# A nanobody against a phage VRR-NUC domain protein

## The starting design

The target is a VRR-NUC domain containing protein from an uncultured Caudovirales phage.

Target sequence: MILERDIERYLVRRTIEHGGVAYKWVSPGRVGVADRIVLLPGGKVWFVELKTVKGRLSPWQKLFAAEMRRMGMNYIVLRSKEEVDQWFLDLTKT

Starting nanobody: QVQLQESGGGLVQAGGSLRLSCAASGRSISNYAMGWFRQAPGKEREFVAAISWSGVFTKYVDSVKGRFTISRDNSKNTVYLEMNSLKPEDTAVYYCGASFYGPGSARNPDDIDYWGQGTQVTVSS

Residues are numbered sequentially along each chain, not by an antibody scheme. All structures and binding changes here come from computation, not from experiments.

The nanobody's CDR2 lies along the target helix bearing Q86, W87, L89, D90 and K93. CDR3 covers the target's Y75–V77 strand and the helix bearing A65, M68 and R69, and forms salt bridges to R69 and R79. Each round alters the nanobody and is compared with the baseline, the best design so far.

## The polar contacts and the aromatic rings

Round 1, Y32Q/S52Y, comes out behind in the prediction, with no reliable binding mode. In the baseline, CDR1's Y32 rests against target R69, and CDR2's S52 hydrogen-bonds to target D90. Glutamine offers arginine no ring to lie on, and tyrosine may be too long for the serine's place.

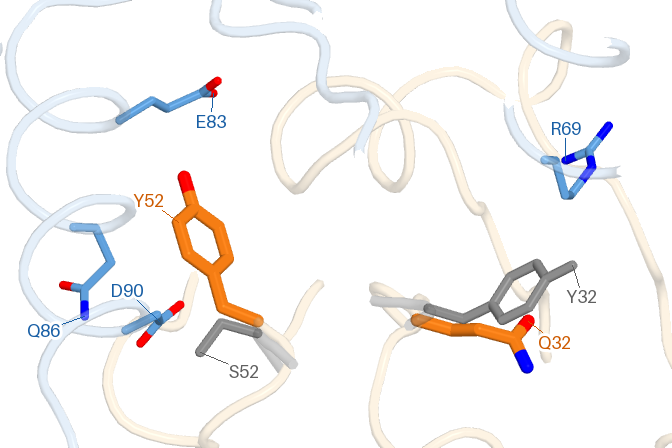
Y32Q/S52Y near target R69 and D90, with old side chains gray, new ones orange and target residues blue. Only one of the repeated predictions is pictured each time, with dashes for its possible hydrogen bonds; the discussion ignores those that don't recur across predictions.

In round 2, F100Y/G102T is expected to hurt. The binder's F100 sits among target M68, R69 and Y75, while G102 only grazes I76. The variant cannot be placed with confidence, perhaps because the hydroxyl suits a largely nonpolar site poorly, or because threonine restricts the CDR3 backbone.

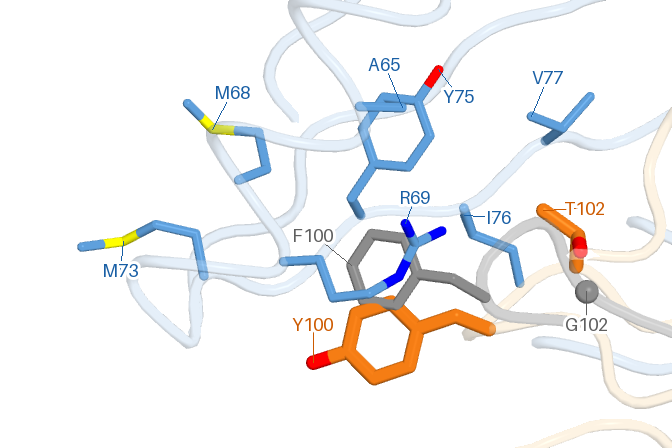
F100Y/G102T beside target M68, R69, Y75 and I76.

F57P/F100Y, round 3, also falls behind in the prediction and leaves the docking uncertain. Besides repeating the tyrosine, it removes the CDR2 ring that covers target Q86 and L89. Proline has much less reach and could distort the loop.

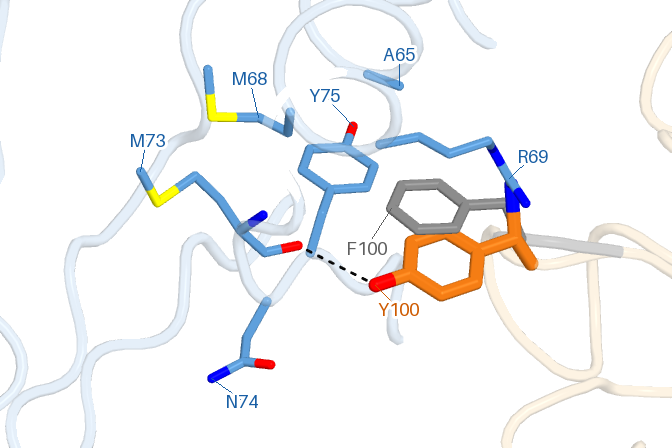
F100Y among target M68, R69 and Y75.

Round 4 brings S52P/R107E, which is expected to hurt and yields no dependable complex. Proline cannot donate serine's hydrogen bond to target D90. In CDR3, R107 lies just within reach of target E83, so glutamate there could add repulsion.

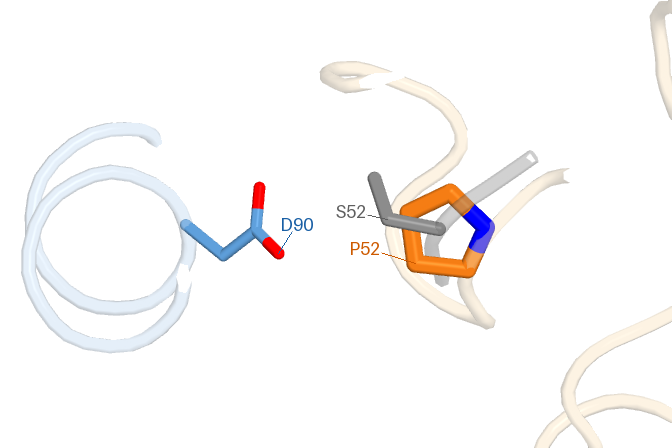
S52P next to target D90.

## The strand edge and the L89 surface

In round 5, V56L/Y101L comes out far ahead in the prediction. CDR2's V56 lay against target K93, whereas the longer leucine meets L89, a natural hydrophobic partner. In CDR3, L101 gives up tyrosine's contact with target A65 but keeps L57, Y75 and V77, along with the main-chain hydrogen bond to V77. A compact nonpolar side chain may fit this strand edge better, though the gain cannot be divided between the substitutions. Both enter the baseline.

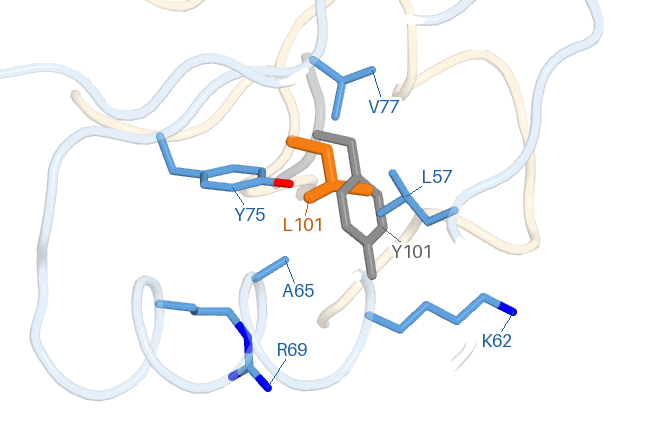
Y101L beside target L57, A65, Y75 and V77.

L56Y/L101E, in round 6, is expected to hurt badly, and no convincing arrangement emerges. Glutamate brings a charge to the nonpolar patch around target L57 and V77, while tyrosine may be too bulky where leucine met L89.

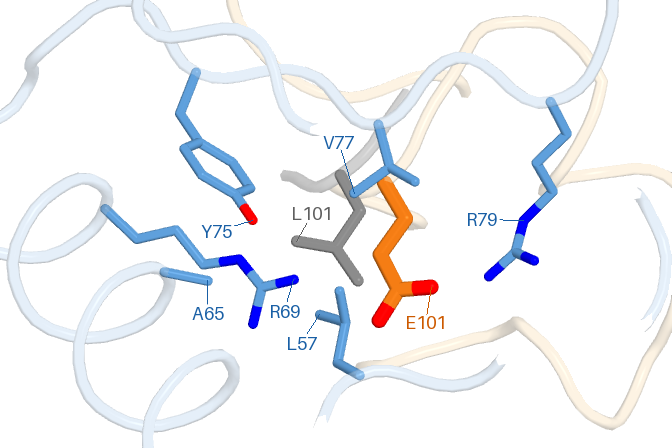
L101E near target L57, Y75 and V77.

The prediction puts round 7, L56F/F100L, far behind, without a settled pose. Both positions stay hydrophobic, which suggests that shape matters too. Leucine lacks the flat face that F100 presents to target M68, R69 and Y75, and phenylalanine may crowd L89.

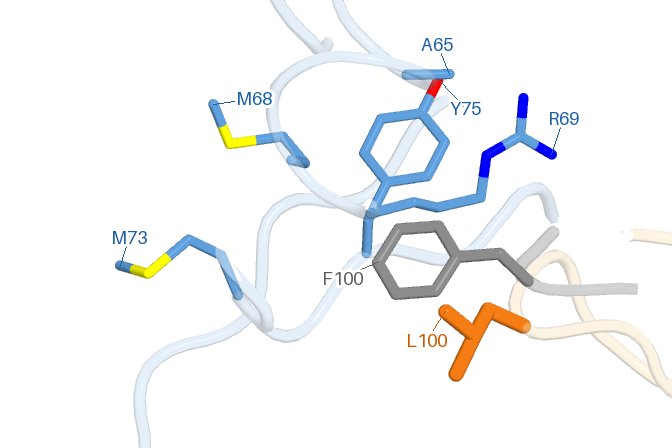
F100L among target M68, R69 and Y75.

Round 8, L101G/N108L, is expected to do considerable harm, and its placement is unresolved. Glycine could still bond to the target's V77 backbone, but has no side chain to cover L57 and Y75. The binder's N108 only brushes target R56, making position 101 the likelier cause.

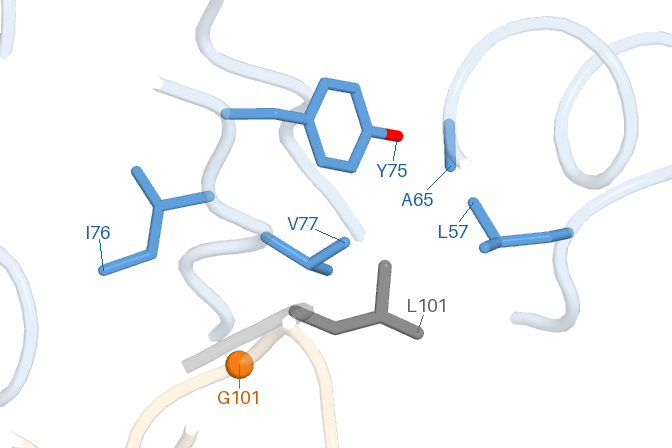
L101G beside target L57, Y75 and V77.

With F100L/L101Y, round 9 lands far behind in the prediction and has no trustworthy binding mode. It restores the original tyrosine at the strand edge while removing the neighbouring ring from target M68 and Y75. The loss therefore cannot be assigned to tyrosine alone.

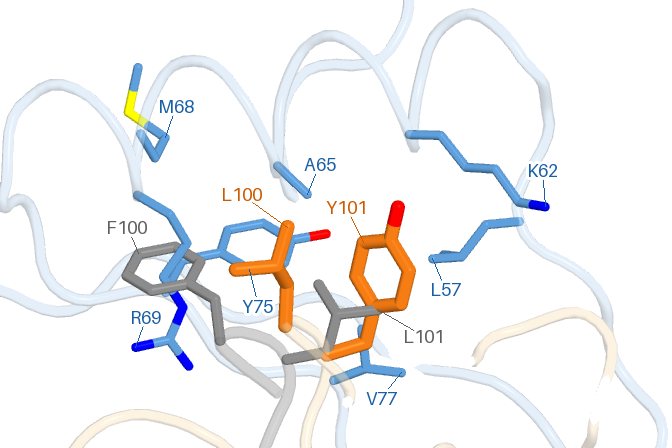
F100L/L101Y near target L57, M68, R69 and Y75.

A large setback is expected from F100V/P103E in round 10, where the fit becomes uncertain. Valine is probably too short to span target M68, R69 and Y75. P103 has only a glancing contact with target I76, but its rigidity may help shape CDR3.

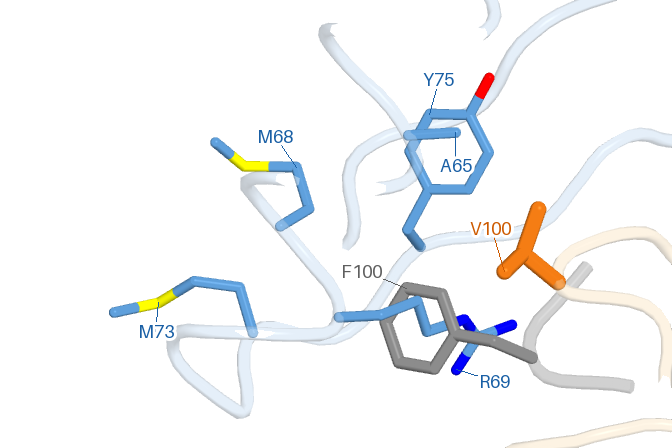
F100V facing target M68, R69 and Y75.

Round 11, L56V/F100V, likewise trails far behind in the prediction, with no firm docking. Position 56 returns to the valine that met target K93 rather than L89, and position 100 again loses its ring. Shortening both plausibly leaves gaps against both target helices.

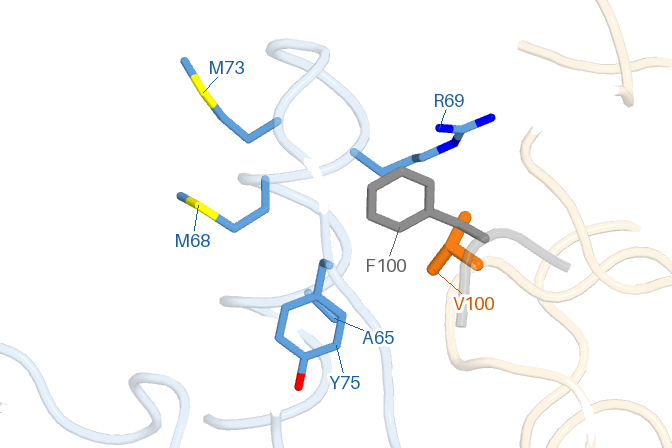
F100V with target A65, M68, R69, M73 and Y75.

## The D90 helix and the surrounding loops

In round 12, W53I/S105I is expected to hurt substantially and gives no credible complex. CDR2's W53 spans target W46, I76, W87 and D90, a broad surface that isoleucine probably cannot cover. CDR3's S105 now only skims target V77 and R79, where a branched hydrophobic group may be awkward.

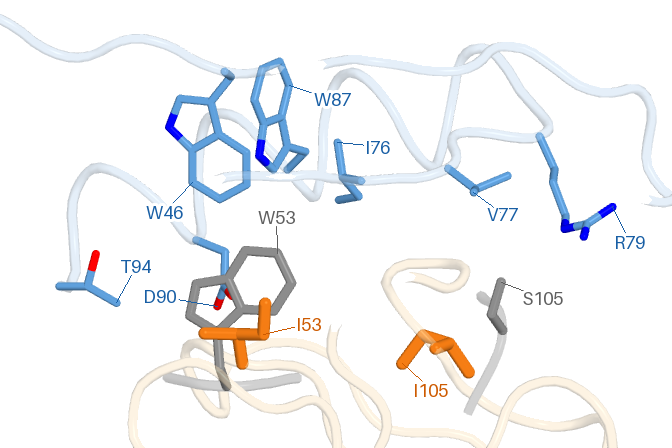
W53I/S105I laid onto the baseline pose, near target W46, I76, R79, W87 and D90.

F57R/L101W comes out far behind in the prediction for round 13, its position on the target unclear. Arginine replaces the ring over target Q86 and L89 with a flexible, charged chain. Tryptophan may overfill the site by target L57 and V77, where even tyrosine belongs to a lower-ranked design.

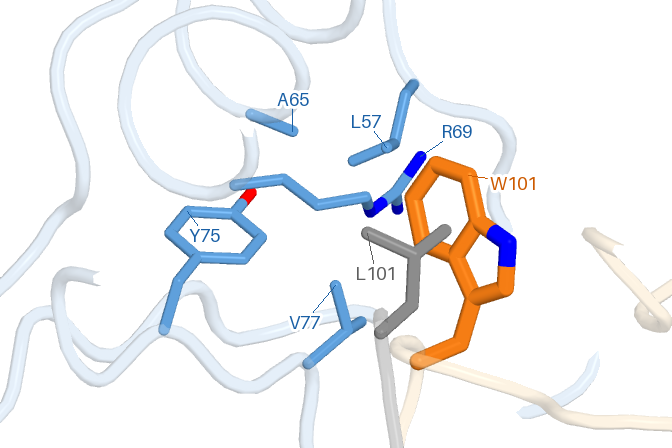
L101W beside target L57, Y75 and V77.

Round 14 repeats F57P/F100Y on the current baseline and is expected to hurt greatly, again without a reliable pose. The leucines at 56 and 101 apparently cannot compensate for altering both phenylalanines, one over target L89 and the other against M68.

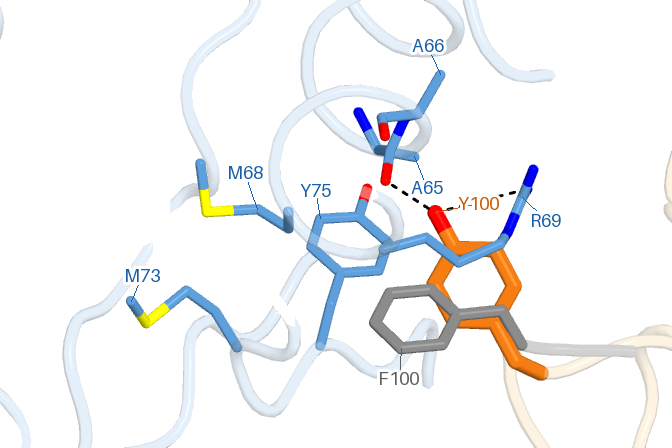
F100Y near target A65, M68, R69 and Y75.

Round 15, W53Y/R107L, moves far ahead in the prediction. Y53 retains target W46, I76 and D90, loses W87, and gains a hydrogen bond from its backbone to D90. The smaller ring may let CDR2 settle better against the helix. L107 makes no lasting target contact, where arginine had grazed E83, and the salt bridge from binder D111 to target R79 disappears. These contacts do not fully explain so large a gain, and neither substitution is tested alone. Both are carried forward.

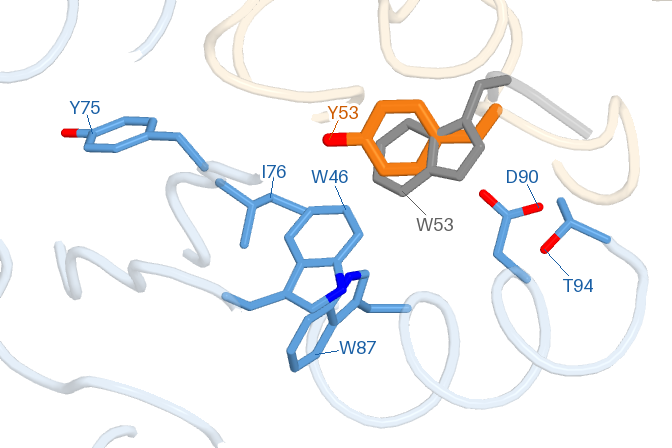
W53Y among target W46, I76, W87 and D90.

For S54N/G55Y in round 16, the prediction falls far behind, and the pose is in doubt. The binder's S54 hydrogen-bonds to target D90 through both backbone and side chain, and also touches K93. Asparagine may upset that geometry, while tyrosine at the marginal G55 could strain the CDR2 turn.

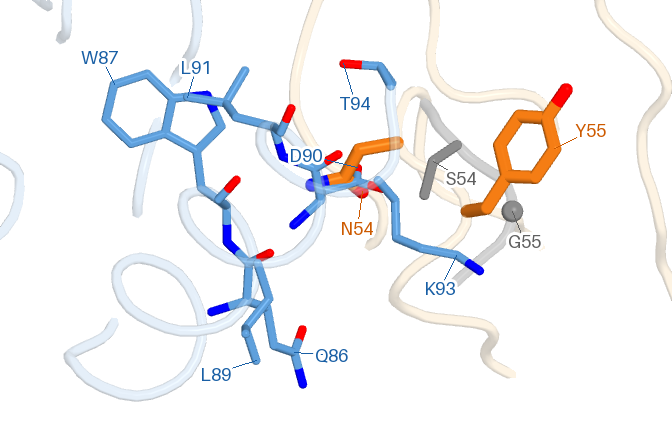
S54N/G55Y laid onto the baseline pose, near target D90 and K93.

Y53F/P103L, round 17, comes out about level in the prediction, so the baseline stays. F53 keeps target W46 and D90 and picks up W87 and T94, but loses I76 and the backbone hydrogen bond to D90. Position 103 remains peripheral, brushing target Q86 instead of I76. The tyrosine hydroxyl seems dispensable, unless the two substitutions offset each other.

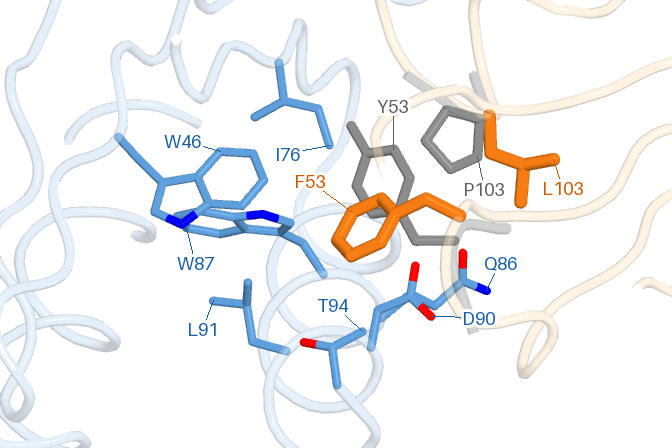
Y53F/P103L near target W46, I76, Q86, W87 and D90.

## The whole interface

The best design is that of round 15, W53Y/V56L/Y101L/R107L relative to the start. It comes out far ahead of the starting nanobody in the prediction, with a confidently modelled interface.

Final nanobody: QVQLQESGGGLVQAGGSLRLSCAASGRSISNYAMGWFRQAPGKEREFVAAISYSGLFTKYVDSVKGRFTISRDNSKNTVYLEMNSLKPEDTAVYYCGASFLGPGSALNPDDIDYWGQGTQVTVSS

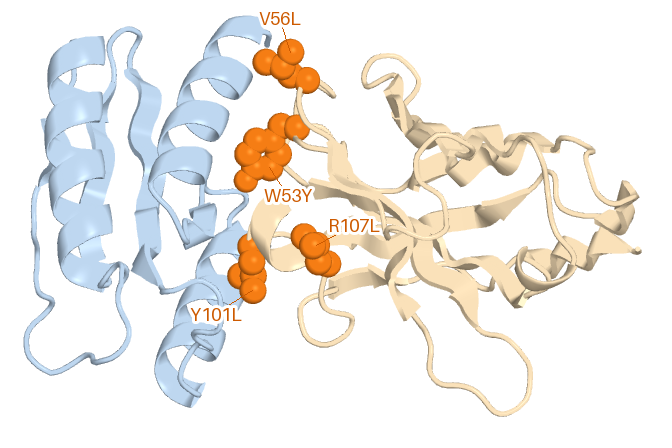
The final complex, with the target pale blue, the binder pale orange and side chains that differ from the start as orange spheres.

Along the target's D90 helix, the predictions favor small hydrogen-bond donors at binder positions 52 and 54, and tyrosine or phenylalanine at 53 against W46. They favor L56 and F57 over target L89, with the leucine also reaching K93 in the final model.

In CDR3, they favor F100 against target M68, R69, M73 and Y75, and L101 against L57, Y75 and V77, with its main-chain bond to V77 intact. Target R69 is further held by the binder's Y32, a salt bridge from D113, a hydrogen bond from Y114, and another from R27 to its backbone. The salt bridge to target R79 appears optional.

Because every substitution is tested in a pair, the cautions are inferences. The predictions disfavor replacing F100 or F57, disturbing the serines at D90, and putting isoleucine at 53, a ring at 56, or a charge, glycine or large aromatic at 101.